The surface this nanobody covered ran from the end of a charged helix, across strands bearing an exposed valine and tryptophan, to the target's C-terminal tail. The target, possibly one domain of a larger protein, goes by the label "Flagellin, PadR, transcription factor, DNA.8A". All structures and binding changes described here were computed, with nothing measured experimentally.

Target sequence: MRKDIPLHQYPKDVQIATHMIGLNYKRPYIRHGRRYYKPYRNYFCSALSGPDYETLRKMEKKGYVVSGKPGEKGIYFWMTREGLDWLGEKIRIRIHDPRD

Starting nanobody: QVQLVESGGGLVQAGGSLRLSCAASGFTYPPTSVHWYRQAPGKEREWVAAIRLSDGSTHYADSVKGRFTISRDNAKNTVYLQMNSLKPEDTAVYYCNVYVISSDGYLLSYWGQGTQVTVSS

Predicted starting complex, target first:
């Protein structure tokens, strides 16, 4: 019998990734015993320093996220398809392509 | 209409070099980043390298670090992948993958048709 790991016990990169796609507010659905999620959003605006920024930069170096131009309010990051596949494998959820 | 065209693939002996090109056109907004992926027969697609276009920063998979270099020519809207010290395990179809942020803030992804790289021993 497999058991889900509580979200807060996952590494920081997984926790940030779930926030980026709204999974911390919306539950996955179940079909034939498998868990699925379709993101309704895909973004994270980070300060240009600090632990979130450092984590997202590490994820960028693995191809899991892309970032925009740094601006006055910080820098935006988005999950790539590769990042969504990585996240889904870690949390055992099939993650569909985000909306639009 | 967005168009991505990869070129520069071919047959090369181990230890040789190739330069792949990804020529991009038809984008309303400038791309955010360009990635290279590769896929060998019977294997899953593998991320290879990326360049962030806002500042030119580059990132590489461990398997290619020190051998491959991603670069750009803004005047030609073209991104290159210089592949040196090629090995038979680099044999794959190489794909250009371009990311754009839409006006409403969504990440859009575009793929080229791929170019074959074959490295013989």
């Amino acid at each position: 019998m497999r058991k889900d790991i509580p979200l807060h016990q996952y590494p920081k990169d997984v926790q940030i990734a779930t926030h980026m796609i709204g999974l911390n507010y919306k539950r996955p659905y179940i079909r034939h015993g498998r868990r699925y999620y379709k993101p309704y959003r895909n973004y994270f605006c980070s300060a240009l320093s600090g632990p979130d920024y450092e984590t997202l930069r590490k994820m960028e170096k693995k191809g899991y996220v892309v970032s925009g131009k740094p601006g006055e309010k910080g820098i935006y990051f988005w999950m790539t398809r590769e990042g969504l596949d990585w996240l889904g494998e870690k949390i055992r959820i099939r993650i569909h392509d985000p909306r639009d | 209409q967005v168009q991505l065209v990869e070129s520069g693939g071919g047959l090369v002996q181990a230890g040789g070099s190739l330069r792949l090109s990804c020529a991009a056109s038809g984008f309303t907004y400038p791309p955010t980043s360009v990635h290279w992926y590769r896929q060998a027969p019977g294997k899953e697609r593998e991320w290879v390298a990326a360049i962030r276009l806002s500042d030119g920063s580059t990132h590489y998979a461990d398997s290619v670090k020190g051998r491959f270099t991603i670069s750009r020519d803004n005047a030609k809207n073209t991104v290159y992948l210089q592949m040196n010290s090629l090995k038979p395990e680099d044999t794959a179809v190489y794909y250009c993958n371009v990311y754009v942020i839409s006006s409403d803030g969504y990440l859009l992804s575009y793929w080229g048709q791929g170019t074959q790289v074959t490295v013989s021993s």

Numbering is sequential along each chain, with no antibody scheme applied. Every mutation was made in the binder, on the current lead, which at first was the starting nanobody.

## Variant 1: T32S, I101M

T32S in CDR1 with I101M in CDR3 gave a much poorer predicted binder. T32 had only grazed target S67 and G68, whereas I101 had rested against target W78. The variant could not be placed reliably, so its contacts could not show which mutation was responsible.

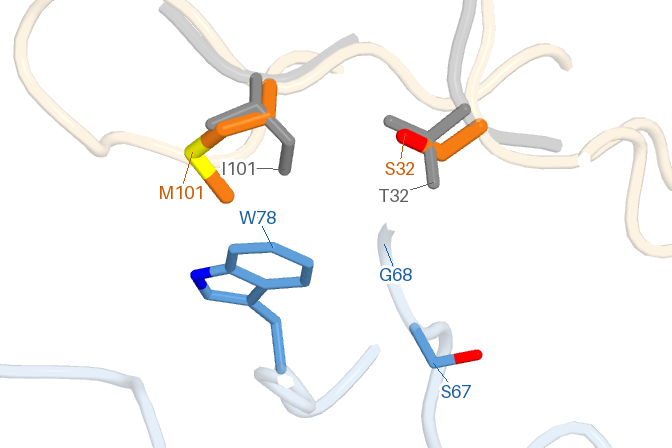
T32S and I101M near target S67, G68 and W78, with old side chains gray, new ones orange and target residues blue. In every panel, a dashed line is a polar contact in that particular model; a bond that most other predictions lack is treated as absent in the text.

## Variant 2: R52F, L108I

Pairing R52F in CDR2 with L108I in CDR3 was predicted to be very harmful, leaving no dependable binding mode. R52, although near target R57, had formed a salt bridge with target E60 and a hydrogen bond to S67. A phenylalanine side chain can make neither. L108 had no consistent contact, making R52F the likelier cause.

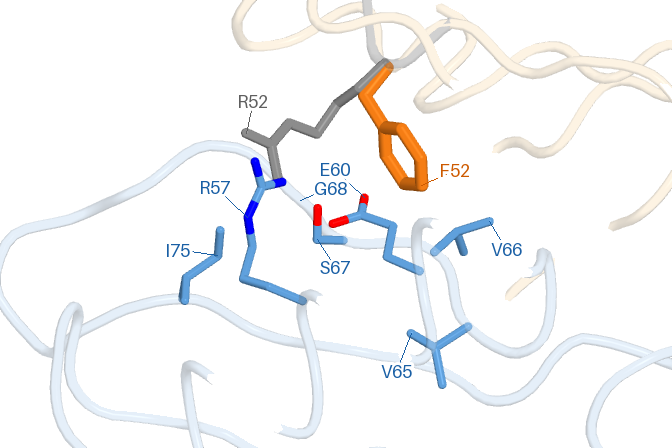
R52F overlaid on the earlier pose, near target R57, E60 and S67.

## Variant 3: I101K

I101K alone was predicted to be strongly harmful, and the complex became uncertain. A flexible, charged lysine was probably a poor replacement for compact, nonpolar isoleucine against the ring of target W78.

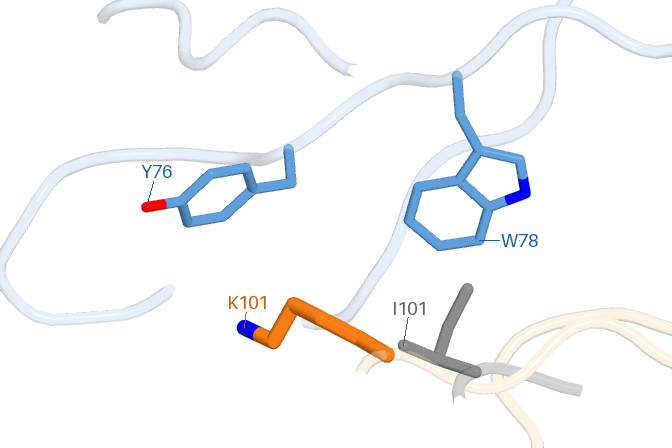
I101K beside target Y76 and W78.

## Variant 4: R52L

R52L made a far poorer predicted binder, with no trustworthy placement. Leucine removed the positive charge near target R57, but also the polar links to E60 and S67, which apparently mattered more.

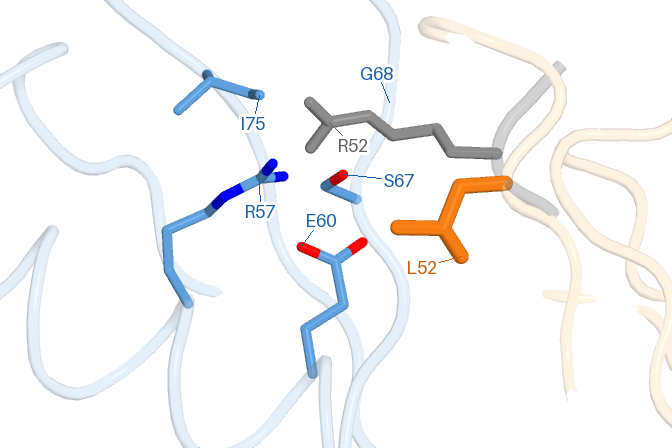
R52L among target R57, E60 and S67.

## Variant 5: Y106A

In CDR3, Y106A was predicted to be very harmful. The tyrosine had lain against target D100 at the C-terminus, and without it no convincing complex emerged. A methyl group presumably offered the tail too little surface.

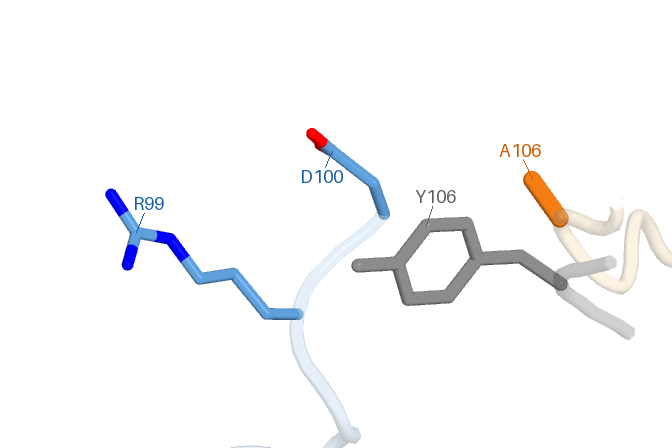
Y106A superimposed on the earlier pose, beside target R99 and D100.

## Variant 6: I101T, Y106R

Combining I101T and Y106R produced a much poorer predicted binder, whose orientation was unresolved. Threonine put a smaller, more polar group at the site facing target W78, and arginine replaced the ring facing D100. Any attraction to that aspartate seemed insufficient to compensate.

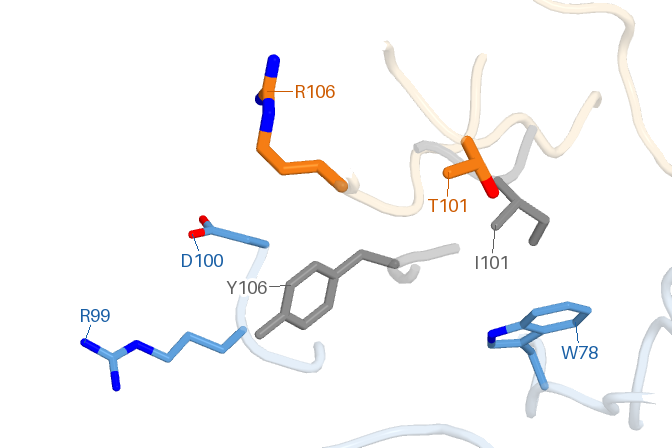
I101T and Y106R laid onto the earlier pose, with target W78, R99 and D100.

## Variant 7: G105H

G105H in CDR3 was predicted to be harmless but brought no gain, so it was not kept. The hydrogen bond to target W78 survived, plausibly because it used the backbone and needed no particular side chain. Framework W47 also picked up a contact with target E82.

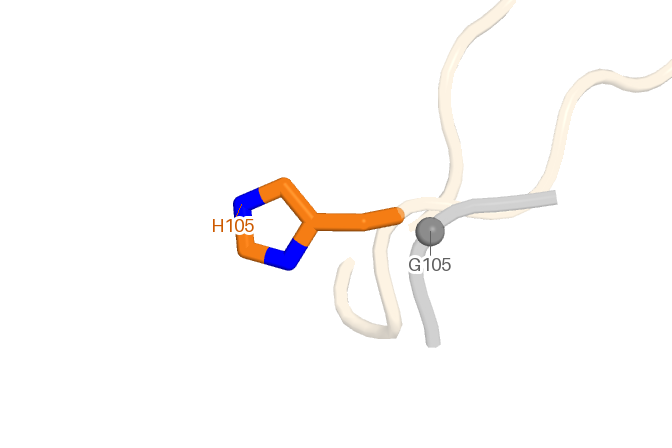
G105H, with no target residue near enough to draw.

## Variant 8: H59L

H59L in CDR2 was predicted to be helpful and became the current lead. Histidine had touched K61 on the target helix, while leucine reached both E60 and K61, perhaps fitting the nonpolar stems of those charged side chains. Binder R52 also met target P70, although G105 lost its backbone bond to W78.

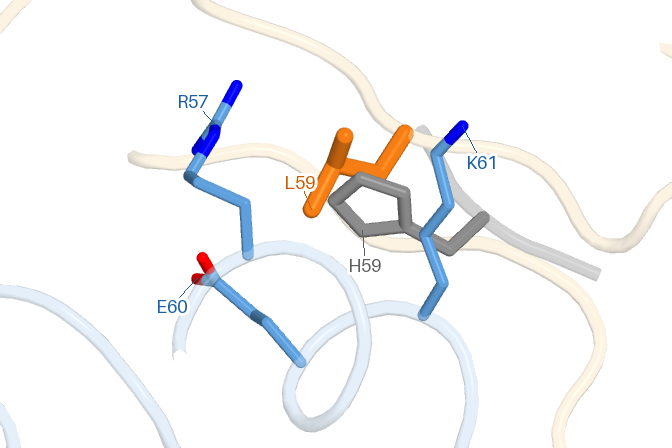
H59L facing target R57, E60 and K61.

## Variant 9: S54F, Y106W

S54F in CDR2 together with Y106W gave a better predicted binder, and both joined L59 in the current lead. S54 had touched only target K69, whereas phenylalanine spread across the loop formed by G68, K69 and P70. Y106 had leaned on target R99 in the previous lead, while tryptophan reached Y40, R41, N42, P98 and R99, bridging a loop and the tail.

The G105 bond to target W78 returned, and R52 left P70. Broader aromatic coverage probably explained the gain, though this variant did not separate the two mutations.

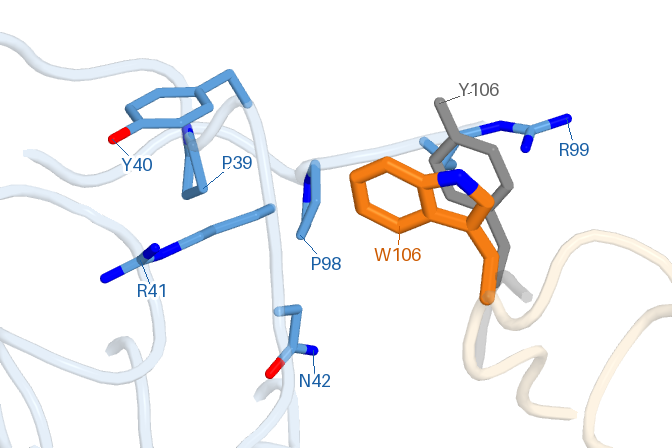
Y106W beside target Y40, R41, N42, P98 and R99.

## Variant 10: G105Y, W106D

G105Y plus W106D was predicted to be harmful. Y105 kept the backbone bond to target W78 and added contact with Y76, but D106 held none of the tryptophan's partners. Even with target R41 and R99 in that patch, a short acidic side chain apparently could not replace a broad ring.

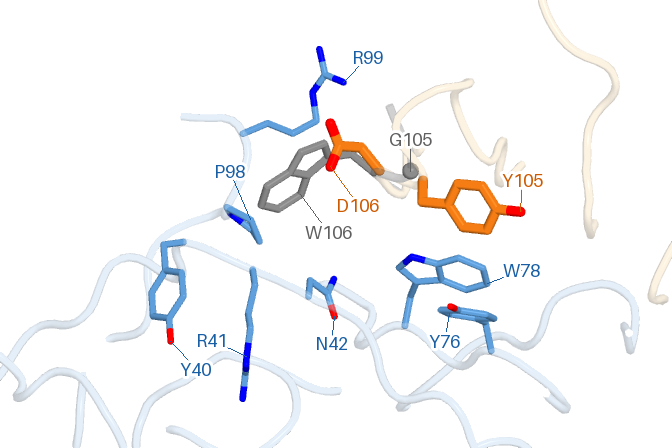
G105Y and W106D with target Y40, R41, Y76, W78 and R99.

## Variant 11: T32S

On its own, T32S was predicted to be harmless, and the current lead stayed unchanged. Serine skimmed target S67 and G68 just as threonine had. This pointed to I101M as the problem in variant 1, although the background differed.

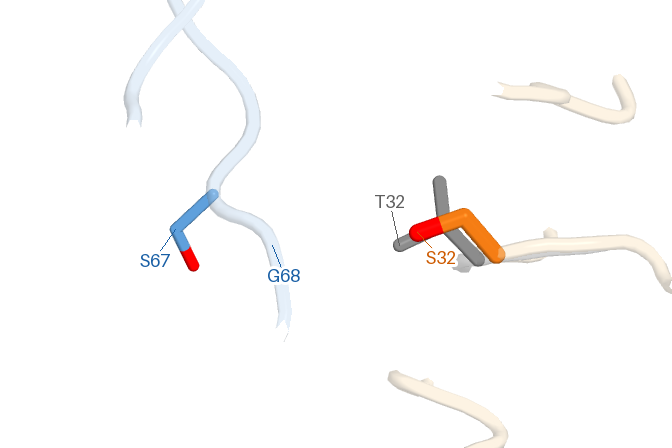
T32S next to target S67 and G68.

## Variant 12: I101P

I101P yielded a far poorer predicted binder. Proline still touched target W78, but binder G105 lost its backbone bond to that residue. Proline restricts the backbone and lacks an amide hydrogen, so it may have distorted CDR3. The lost bond alone was an unlikely explanation, since variant 8 improved without it.

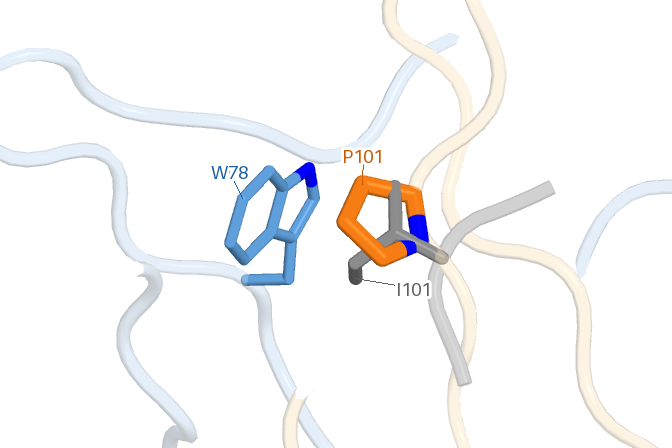
I101P against target W78.

## Variant 13: L59V, L108K

With L59V and L108K, the nanobody was a poorer predicted binder. The shorter valine retained target K61 but lost E60, and framework Y37 lost a hydrogen bond to the target G63 backbone. New contacts, from K108 to target D100 and from T32 to the S67 backbone, evidently did not make up the difference.

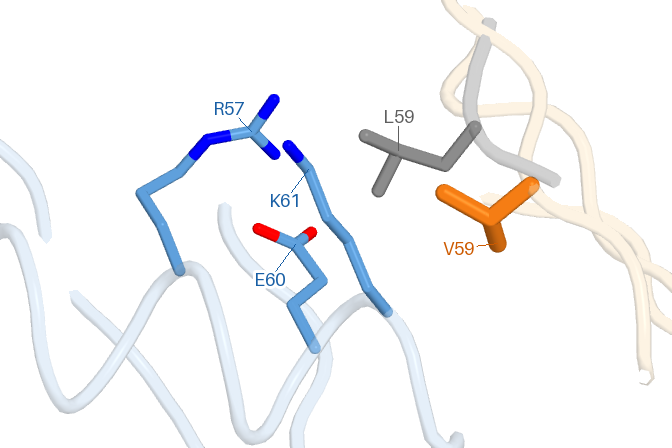
L59V alongside target R57, E60 and K61.

## Variant 14: F54L, I101Y

F54L with I101Y was predicted to be severely harmful, and no reliable complex was found. Leucine removed the ring covering target G68 to P70, while tyrosine may have been too bulky beside W78. Either could have contributed.

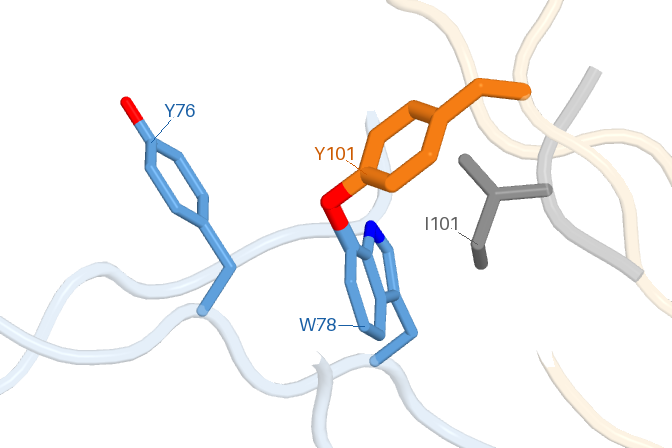
I101Y near target Y76 and W78.

## Variant 15: R52N, F54G, G105S

Together, R52N, F54G and G105S were predicted to be harmless, though they were not adopted. G54 barely reached target K69, and S105 traded the backbone bond to W78 for a faint touch. However, N52 kept the hydrogen bond to target S67, added one to the G68 backbone and removed the like charge near R57. In this lead, R52 had no salt bridge with E60 to lose.

Binder D55 also met target P70, and binder D62 paired with target K61. These gains may have balanced the losses, suggesting that position 52 could accept a polar residue other than arginine.

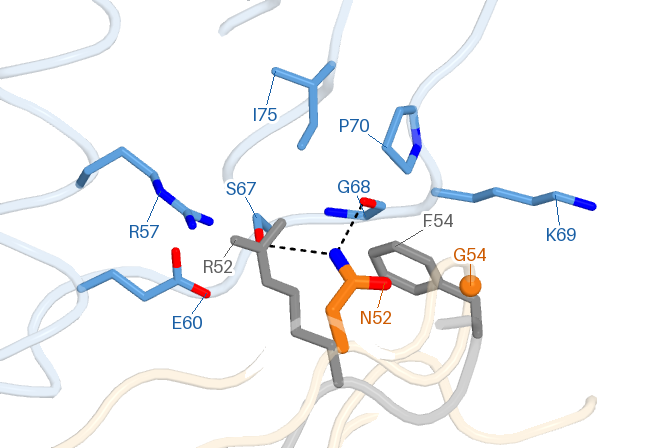
R52N and F54G with target R57, S67, G68, K69 and P70.

## Variant 16: S33A, L59R, L108F

S33A in CDR1, combined with L59R and L108F, made a much poorer predicted binder. A33 settled against target V66, F108 brushed R99, and T32 bonded to the S67 backbone. R59, however, lost target E60 and put a positive charge beside K61, a plausible source of repulsion. The framework also lost its Y37 bond to target G63 and its R45 salt bridge with E82.

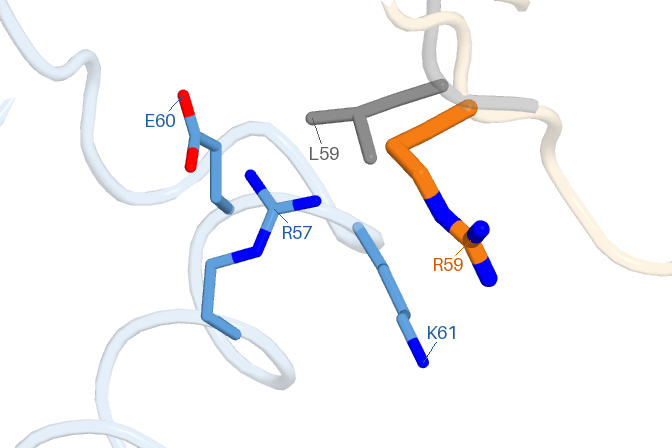
L59R near target R57, E60 and K61.

## Variant 17: F54S, L59H, I101V

The reversions F54S and L59H, together with I101V, were predicted to be harmful. S54 retained only K69 of the target loop, while H59 still touched E60 and K61, and V101 still touched W78. The framework links from Y37 to target G63 and from R45 to E82 also disappeared. Reduced loop coverage was one plausible cause among several.

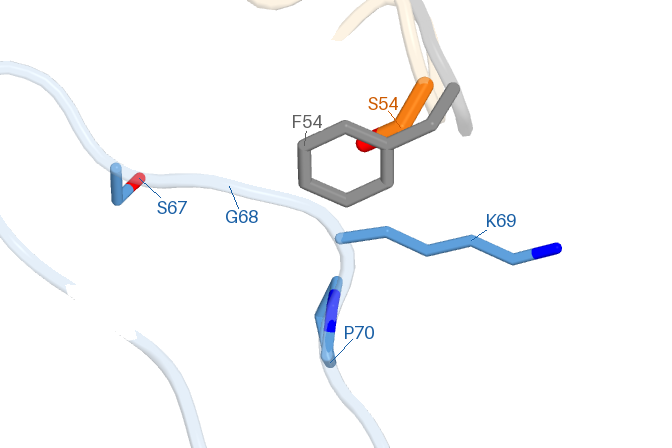
F54S beside target G68, K69 and P70.

## Variant 18: F54L, G105S, L107V

F54L, G105S and the CDR3 mutation L107V added up to a poorer predicted binder. L54 kept only target K69, and S105 merely grazed N42 and W78, without the backbone bond. L107 had spanned target V66, W78 and T80, but valine reached only W78. Thinner packing probably outweighed the new contacts of binder R52 with target G68, Y99 with E82 and W106 with P39.

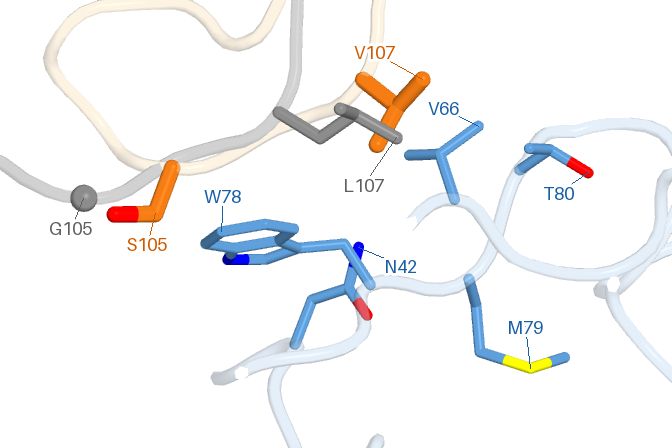
L107V and G105S with target N42, V66, W78 and T80.

## Variant 19: T32I, L59H, V100A

The combination of T32I, L59H and V100A was predicted to be helpful and became the current lead. Where threonine had skimmed target S67 and G68, I32 packed against W78, joining I101 and L107 around that ring. H59 kept target K61 but not E60, and Y37 lost its bond to G63. Position 100 in CDR3 made no stable contact before or after. Extra nonpolar packing on W78 was the most apparent explanation, but T32I was never tested alone.

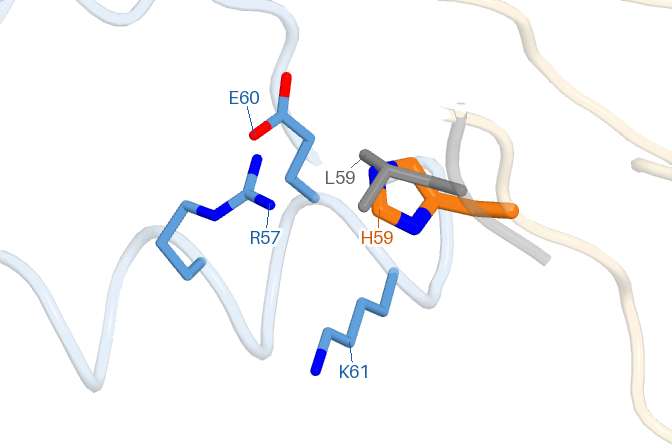
L59H beside target R57, E60 and K61.

## The final design and what the predictions favored

Variant 19 was the best overall, a far better predicted binder than the start, with a confidently modelled interface. It carried T32I, S54F, V100A and Y106W, with position 59 back to histidine.

Final nanobody: QVQLVESGGGLVQAGGSLRLSCAASGFTYPPISVHWYRQAPGKEREWVAAIRLFDGSTHYADSVKGRFTISRDNAKNTVYLQMNSLKPEDTAVYYCNVYAISSDGWLLSYWGQGTQVTVSS

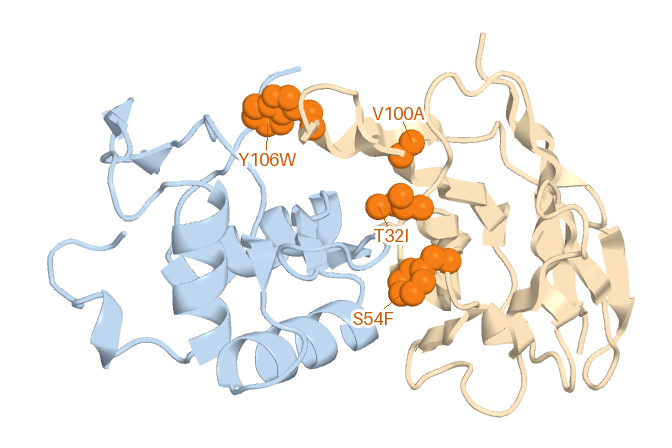
The whole final complex, with the target pale blue, the binder pale orange and side chains that differ from the start as orange spheres.

The predictions favored a nonpolar core over target V66 and W78, with binder I32, I101 and L107 around the tryptophan and H35 and Y99 on the valine. Flanking it, they favored broad aromatics: F54 on the target's G68 to P70 loop, and W106 between Y40, R41 and the tail. Position 52 suited a side chain able to hydrogen-bond to target S67. Binder D104 added a salt bridge with target R99, while framework Y37 and W47 rested against the helices.

Position 59 accommodated leucine or histidine, and position 105 tolerated histidine. The predictions argued against hydrophobic residues at 52, small or charged ones at 106 and, more tentatively, arginine at 59 or a shorter side chain at 107. They also favored keeping I101, since every variant that replaced it was a poorer predicted binder.